Interviewer: A tryptophan stands out on one of the target's helices, close to an arginine, a glutamate and a lysine. What protein is this?

Designer: Molybdopterin converting factor subunit 1, from Rhodobacterales. The structures and binding outcomes we discuss all come from computation, with nothing measured.

Interviewer: The target sequence is: MQVYYFSWVREKVGTGQEEIQTNSNTVKDLIDELSSKGENYTLAFSNLEHIKVAVDQVFVSDFNHPIKNAKEIAFFPPVTGG

The starting antibody Fv is: VH: DVQLQESGPSLVKPSQTLSLTCSVTGDTSTIYYVSWIRKFPGNRLEYMGYVTLSGGTNYNPSLKSRISITRDTSKNQYYLDLNSVTTEDTATYYCANDEMDYWGQGTLVTVSA VL: DIVLTQSPATLSVTPGNSVSLSCRASQSVIISLHWYQQKSHESPRLLIKFKELLHSGIPSRFSGSGSGTDFTLSINSVETEDFGMYFCQQDHGSPYTFGGGTKLEIK

Backbone model:
């Protein structure tokens, strides 16, 4: 699965994209897995109110959204919130 | 909220270095990097590059041999240096925050003998 | 470089009518396509971030759609204050690039 990071999320993580082999079933499970990869990831995902997600380029608001069949996931900041 | 403002000379001679300063005020704690963008005569916009708070940079490859973007975090200032300018570098120069939702007012720099 | 091609170059509209502006990318930018308005002698103003997210303070008559390589900015019931230049911008691939712009003018 390809994971993309945009804007300040990219800068905090340290890369704009990576391939992840994962057994995570939902967006939330993936975020927990990514947050544990290192301090930069922990900081990037420290406040989920500041993270928006797209699964296969479709925006999702529910972090319980399934990802088992997803080809790509994007994490990016909300435009209207700081 | 954040305010950005460009400053520097409005006229630079060919072969010289164009040097500009972006001064950032307001809630600077929300800025992770600062971008420089220029607008040529004829309404063409070019993204020049950015610098992060840690000093990491990302430059447009077309400018990589001539561009330097730096910062002084204690002053909340970000600097653009463009070496060996020609008349084709005449443009309005902008700085913007990481989300590019706050922009400076822009400064017109003319490169002329 | 990822080339963003905007069409039409100029769009003439009577206030009150609706319009759509196109931006096509030479390769996928995923969701990382943003829309700006720029009026004469002003700095660019962010309208839409990440293809469809309306920026704070932008009227709801503006909306964005599309994905991958084909994106659209829509303005429902154009008002006189909407005339000016519109640019799309991508920050997925380095270097980041802008489209050539669409001029929206009164018919």
């Amino acid at each position: 699965m390809q994971v993309y990071y945009f804007s300040w999320v990219r800068e905090k993580v340290g890369t704009g994209q990576e391939e992840i082999q994962t057994n995570s079933n939902t967006v939330k499970d993936l975020i927990d897995e990514l947050s544990s990869k290192g301090e930069n990831y922990t900081l990037a995902f420290s406040n989920l109110e500041h993270i928006k997600v797209a699964v296969d380029q479709v925006f999702v608001s529910d972090f319980n959204h399934p990802i088992k069949n997803a080809k790509e996931i994007a994490f990016f900041p909300p435009v209207t919130g700081g | 909220d954040v305010q950005l403002q460009e400053s520097g000379p409005s006229l630079v001679k060919p072969s010289q270095t164009l040097s500009l300063t972006c001064s950032v005020t307001g809630d600077t704690s929300t800025i992770y990097y600062v971008s420089w963008i220029r607008k040529f005569p004829g309404n063409r916009l070019e993204y020049m590059g950015y610098v992060t708070l840690s000093g990491g940079t990302n430059y447009n490859p077309s400018l990589k041999s001539r561009i330097s973007i730096t910062r002084d975090t204690s002053k909340n200032q970000y600097y653009l240096d463009l070496n060996s300018v020609t008349t084709e570098d005449t443009a309005t120069y902008y700085c913007a925050n990481d989300e590019m939702d706050y922009w400076g007012q822009g400064t017109l720099v003319t490169v002329s003998a | 470089d990822i080339v963003l091609t905007q069409s039409p170059a100029t769009l003439s509209v009577t206030p009150g009518n609706s319009v759509s502006l196109s931006c096509r990318a030479s390769q996928s930018v995923i969701i990382s396509l943003h829309w700006y308005q720029q009026k004469s002698h002003e700095s660019p103003r962010l309208l839409i971030k990440f293809k469809e997210l309306l920026h704070s303070g932008i009227p709801s008559r503006f909306s964005g759609s599309g994905s991958g390589t084909d994106f659209t900015l829509s303005i429902n019931s154009v008002e006189t204050e909407d005339f000016g230049m519109y640019f799309c911008q991508q920050d997925h691939g380095s270097p980041y690039t802008f489209g050539g712009g669409t001029k929206l003018e009164i018919k």

HC and LC denote its heavy and light chains, each numbered sequentially, and the parent sequence is the best design so far. In CDR-L2, LC K51 hydrogen-bonds to the backbone of target Q57 and rests against F59. Does LC K51→Y strengthen binding?

Designer: No, predicted binding gets much weaker, and the mutant has no reliable pose. A rigid ring may fit poorly where a flexible chain reached the backbone.

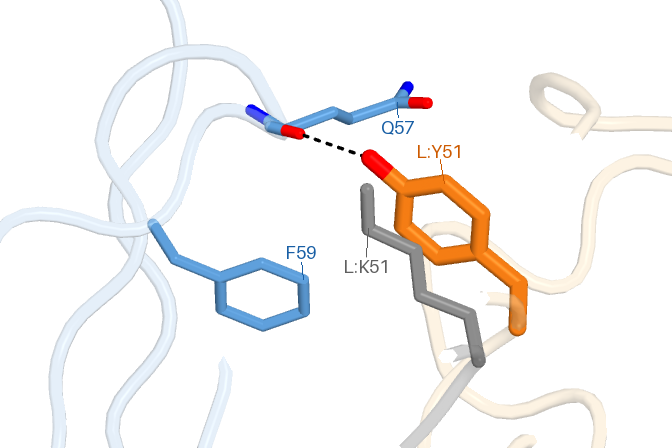
LC K51→Y near target Q57 and F59, with the old side chain gray, the new one orange and target residues blue. Here and below, any dashes link polar atoms that lie close in one sampled model; only those that persist from model to model count as bonds in the text.

Interviewer: HC T52 grazes target E11, while HC D98 grazes target S7 and W8. Would HC T52→F + HC D98→S tighten or loosen the grip?

Designer: Loosen it greatly, the prediction says, leaving no dependable placement. Such faint original contacts don't explain that, and neither replacement can be blamed separately.

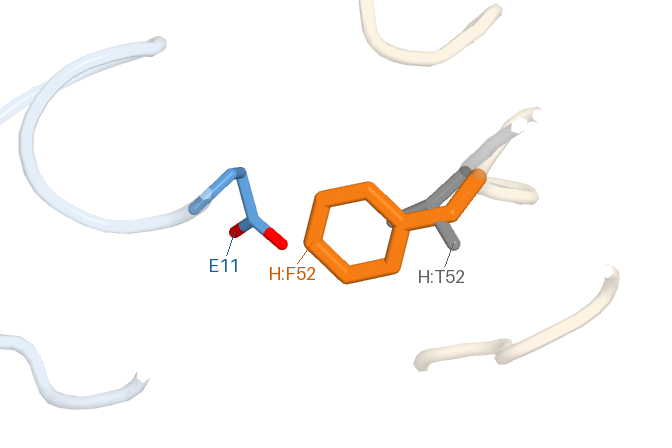
HC T52→F near target E11, overlaid on the parent's pose.

Interviewer: LC I30, in CDR-L1, lies against target Y4, F6 and Q57. Does LC I30→L compromise recognition?

Designer: Yes, predicted recognition suffers badly, and the docking becomes uncertain. Leucine is the same size but branches farther out, so shape probably matters against these rings.

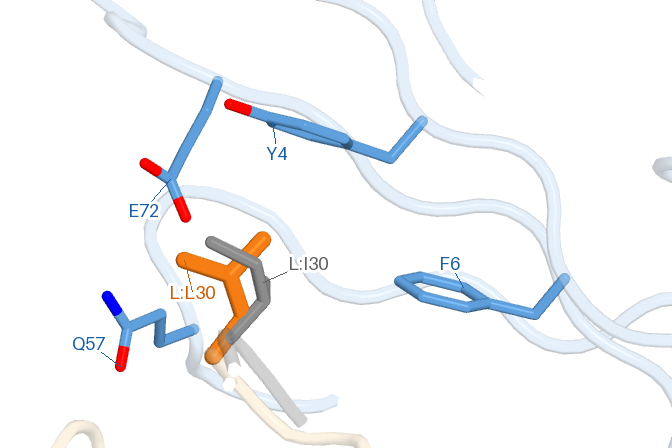
LC I30→L with target Y4, F6 and Q57.

Interviewer: LC F50, in CDR-L2, nestles among target F6, F59, F76 and P77. With LC F50→P, should we expect improvement?

Designer: No, expect a steep decline. No convincing complex emerges, presumably because proline cannot cover that hydrophobic patch and may distort the loop.

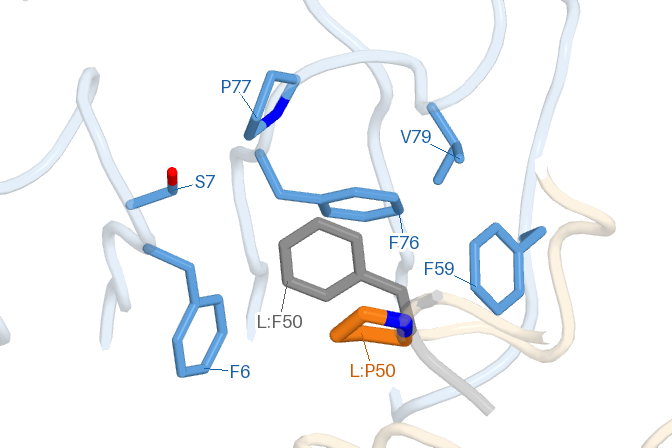
LC F50→P with target F6, F59, F76 and P77, overlaid on the parent's pose.

Interviewer: HC E99, in CDR-H3, hydrogen-bonds to target S7 and touches P77. LC E52 leans on target F59. Does HC E99→L + LC E52→Y strengthen binding?

Designer: No, modelled binding weakens, without a trustworthy pose. Leucine's side chain cannot hydrogen-bond to S7, though the tyrosine could equally be responsible.

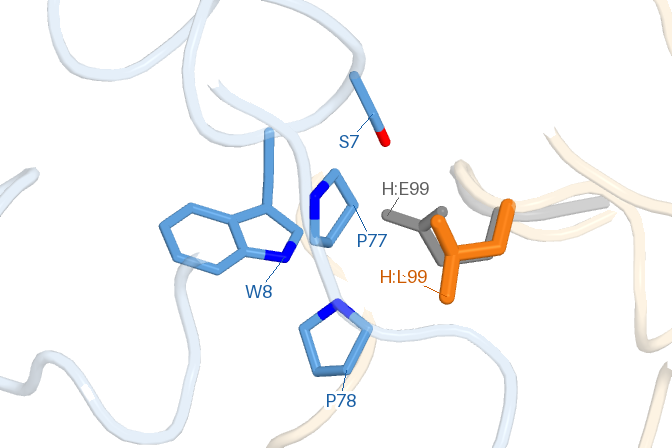
HC E99→L near target S7 and P77.

Interviewer: LC S32 touches target F6, and LC L53 meets target K52, F59 and V79. Would LC S32→I + LC L53→V tighten or loosen the grip?

Designer: Loosen it sharply, by prediction, with the binding mode unresolved. Isoleucine might crowd F6, or valine might fall short of leucine's partners.

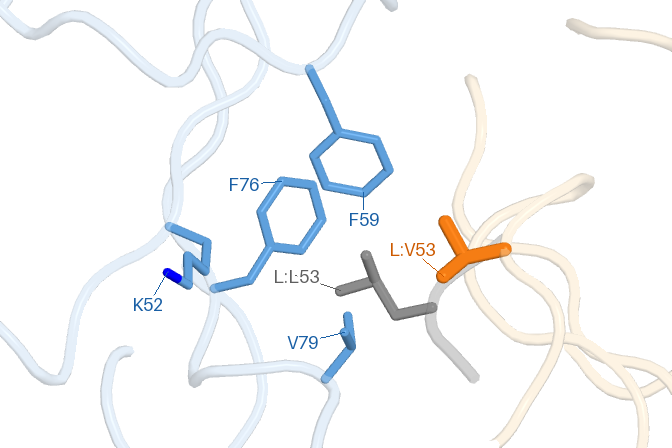
LC L53→V with target K52, F59 and V79.

Interviewer: Take the same HC D98, skimming target S7 and W8, and LC S32, against target F6. Does HC D98→L + LC S32→P compromise recognition?

Designer: No, predicted recognition is essentially unaffected. Leucine settles against S7 and W8, proline keeps F6, and HC D101 gains a hydrogen bond to target T80. However, HC Y50 loses target E11 and LC K49 loses target V79, so the changes may cancel. The starting design remains the parent sequence.

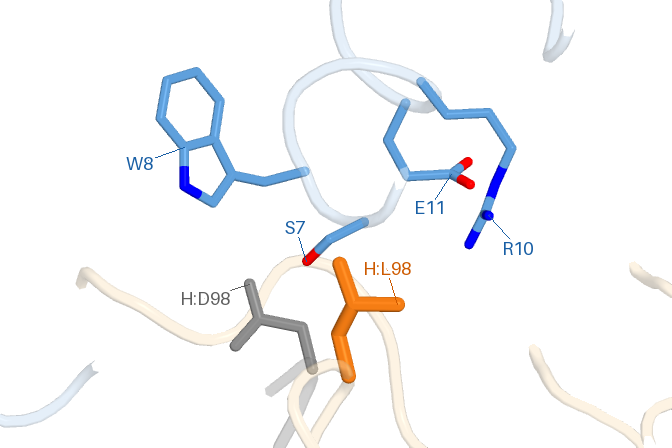
HC D98→L beside target S7 and W8.

Interviewer: Back to LC F50, amid target F6, F59, F76 and P77. If we introduce LC F50→W, should the binder improve?

Designer: Yes, improvement is expected. Tryptophan keeps those partners, reaches target S7 and hydrogen-bonds to the backbone of P77. Its larger ring likely fills the patch better, while its NH offers a donor that phenylalanine lacks. This becomes the parent sequence.

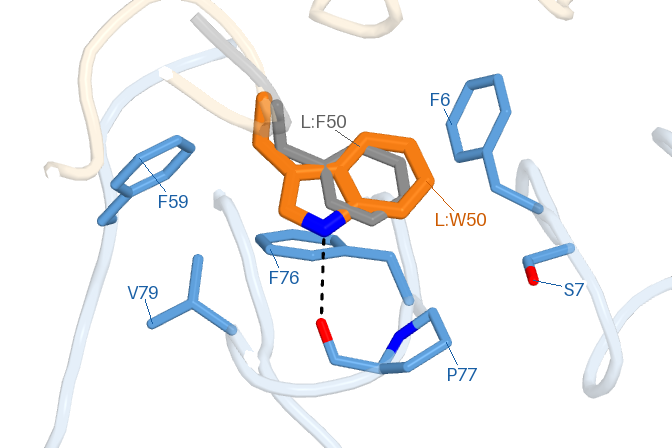
LC F50→W among target F6, S7, F59, F76 and P77.

Interviewer: LC K51 still meets target Q57's backbone and F59, while LC Y96, in CDR-L3, hydrogen-bonds to target R10. Does LC K51→N + LC Y96→L strengthen binding?

Designer: No, computed binding stays about level, so the parent sequence stands. Neither new residue holds a lasting contact, but LC D91 forms a salt bridge with R10, which may compensate.

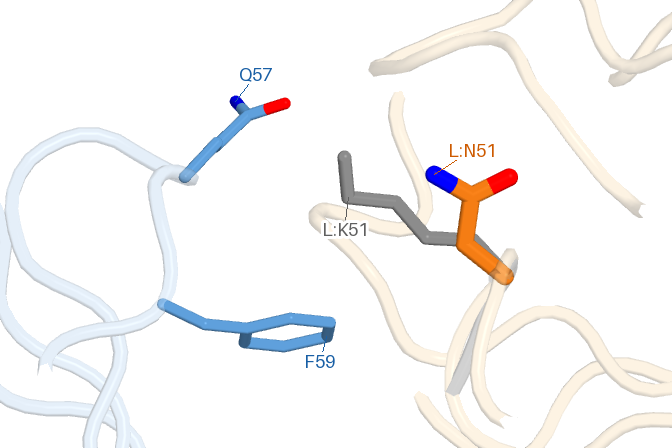
LC K51→N near target Q57 and F59.

Interviewer: LC W50 covers the target's phenylalanine patch and bonds to P77, with LC K51 alongside at target Q57 and F59. Would LC W50→Y + LC K51→L tighten or loosen the grip?

Designer: Loosen it, the model suggests. Tyrosine keeps F6, F59 and F76 but gives up S7 and P77. Leucine finds no stable partner, and LC I30 slips off Q57. Either replacement could contribute, and we keep neither.

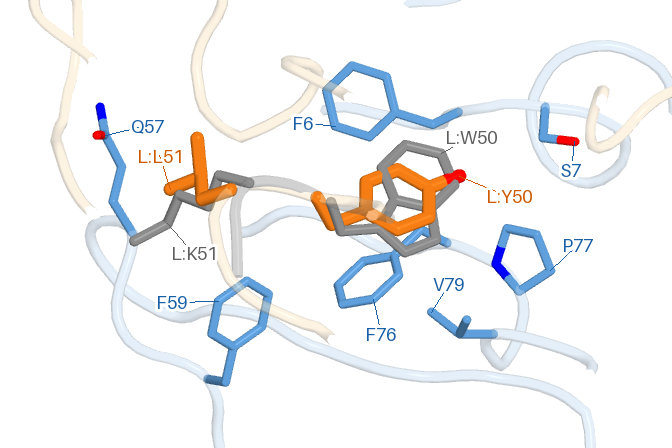
LC W50→Y + LC K51→L with target F6, Q57, F59, F76 and P77.

Interviewer: LC K51 has those same Q57 and F59 contacts, and the backbone of LC D91 hydrogen-bonds to target R10. Does LC K51→R + LC D91→E compromise recognition?

Designer: No, predicted recognition improves. Arginine keeps the Q57 backbone bond, though not F59, and glutamate bonds to the backbone of target S7. HC Y50 gains a bond to R10, while LC K49 leaves target V79. Longer polar side chains may reach backbone groups more comfortably, but the credit can't be divided. Both enter the parent sequence.

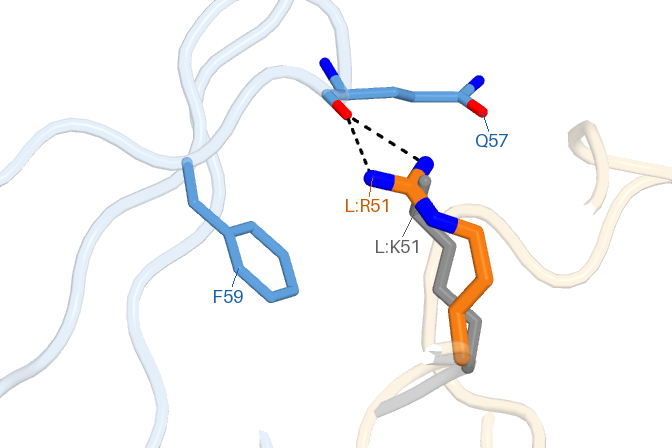
LC K51→R beside target Q57 and F59.

Interviewer: HC Y50, in CDR-H2, now hydrogen-bonds to target R10 and E11. HC E99 bonds to target S7 and touches P77. Should we expect HC Y50→N + HC E99→Q to improve the binder?

Designer: Yes, a gain is expected, and both carry forward. Glutamine preserves glutamate's contacts without its charge, while asparagine has no consistent partner. HC Y33 now reaches target W8, HC N58 bonds to E11, and the LC H92 backbone bonds to R10. LC E91 and LC Y96 lose their bonds to S7 and R10. Perhaps the loops settle better around the helix, or a neutral amide suits the spot beside P77.

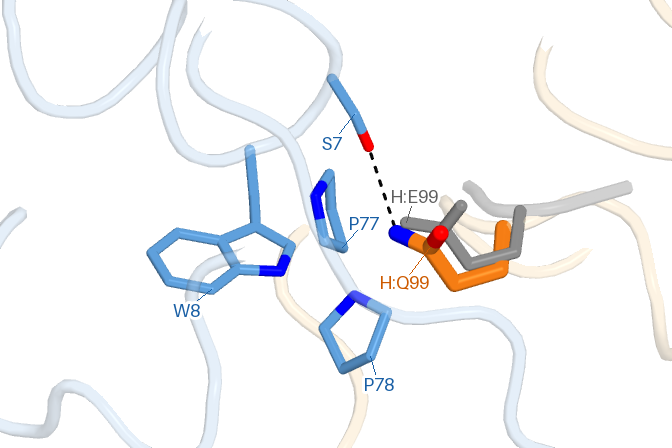
HC E99→Q with target S7 and P77.

Interviewer: HC Y32, in CDR-H1, rests on target W8 and K12, and HC N50 has no regular contact. Does HC Y32→D + HC N50→Y strengthen binding?

Designer: No, predicted binding weakens, so both are dropped. Aspartate still touches W8 and forms a salt bridge with K12, and the tyrosines at HC 50 and LC 96 regain their bonds. Yet HC Y33 loses W8, HC N58 loses target E11, and HC Q99 loses its bond to target S7. Aromatic cover for W8 may be worth more than an exposed charge pair, although the replacements aren't separated.

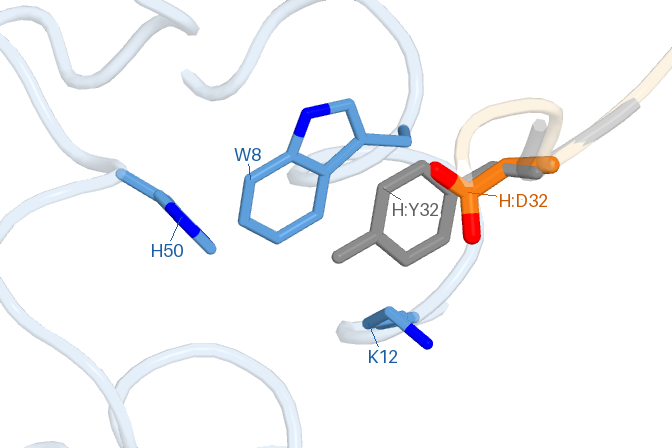
HC Y32→D beside target W8 and K12.

Interviewer: LC H55 just brushes target T80. Would LC H55→D tighten or loosen the grip?

Designer: Neither, the prediction indicates. Aspartate also only skims T80, so this position is probably too peripheral to matter much.

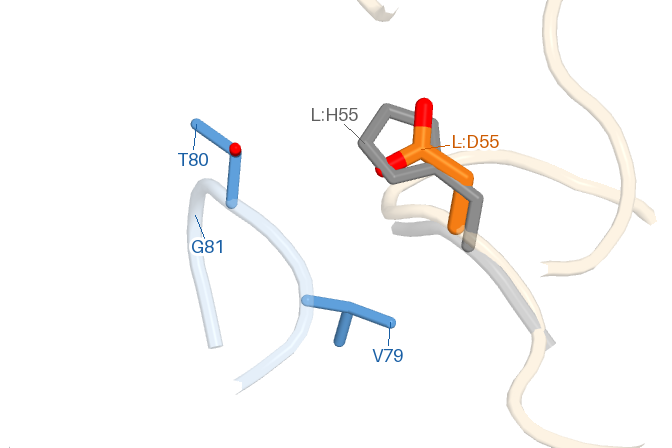
LC H55→D near target V79 and T80.

Interviewer: From that same light touch on target T80, does LC H55→I compromise recognition?

Designer: No, modelled recognition holds steady. Isoleucine does lie against target V79, but hydrophobic contact at this edge apparently adds little.

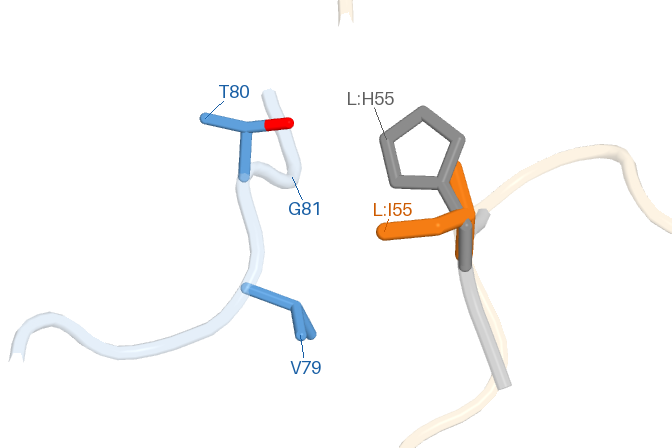
LC H55→I near target V79 and T80.

Interviewer: LC S94, in CDR-L3, has no persistent target contact. With LC S94→R, should we expect improvement?

Designer: No, expect no meaningful change. Arginine forms a salt bridge with target E11 but presses against the positive R10, so attraction and repulsion plausibly offset each other. The parent sequence is unchanged.

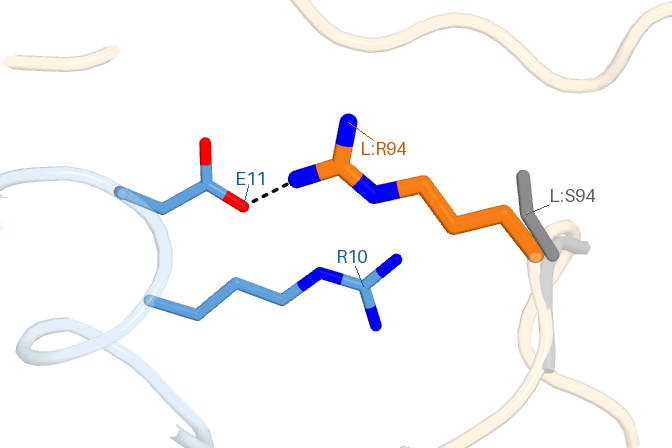
LC S94→R with target R10 and E11.

Interviewer: HC D101 grazes target T80, and LC L53 sits against target K52, F59 and V79. Does HC D101→K + LC L53→H strengthen binding?

Designer: No, predicted binding gets far weaker. Lysine merely brushes target V79, T80 and G81, while histidine keeps F59 and V79 but loses K52. HC Q99's bond to target S7 and LC I31's contact with target F6 also vanish. Histidine may suit that hydrophobic spot poorly, or the charge reversal may unsettle CDR-H3.

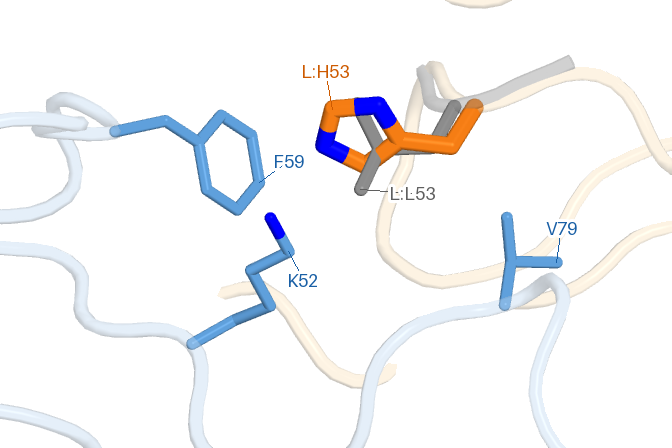
LC L53→H with target K52, F59 and V79.

Interviewer: Which design comes out best overall?

Designer: The one carrying HC Y50→N + HC E99→Q + LC F50→W + LC K51→R + LC D91→E. It is predicted to bind far better than the start, with a confidently modelled interface. Its sequence is: VH: DVQLQESGPSLVKPSQTLSLTCSVTGDTSTIYYVSWIRKFPGNRLEYMGNVTLSGGTNYNPSLKSRISITRDTSKNQYYLDLNSVTTEDTATYYCANDQMDYWGQGTLVTVSA VL: DIVLTQSPATLSVTPGNSVSLSCRASQSVIISLHWYQQKSHESPRLLIKWRELLHSGIPSRFSGSGSGTDFTLSINSVETEDFGMYFCQQEHGSPYTFGGGTKLEIK

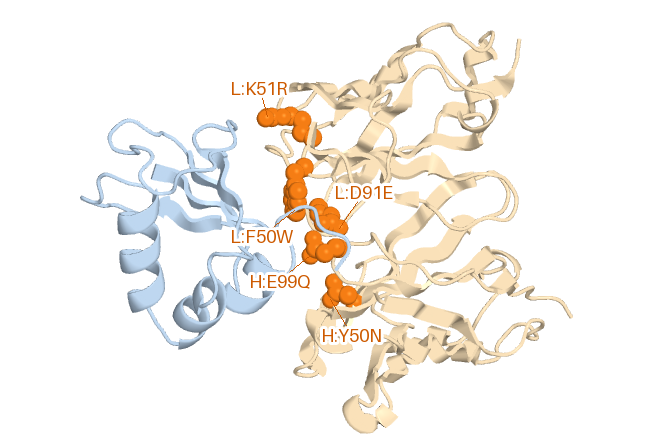
The whole final complex, with the target pale blue, the binder pale orange and side chains that differ from the start as orange spheres.

Interviewer: What does this target want from a binder?

Designer: The predictions favor hydrophobic cover for its aromatic face. That means tryptophan at LC 50, over target F6 and F76 and bonded to P77's backbone, and isoleucine at LC 30, against target Y4 and F6. Leucine at LC 53 and aromatics at HC 32 and HC 33, beside target W8, also look worth keeping, though that evidence comes from paired replacements.

Around this core, they favor flexible hydrogen-bonding side chains, such as arginine at LC 51 for target Q57 and glutamine at HC 99 for target S7. A smaller residue at HC 50 accompanies the preferred arrangement, with HC N58 holding target E11.

They argue against proline at LC 50, tyrosine at LC 51 and even leucine at LC 30, and show no net reward for a new salt bridge from LC 94 or extra edge contact from LC 55.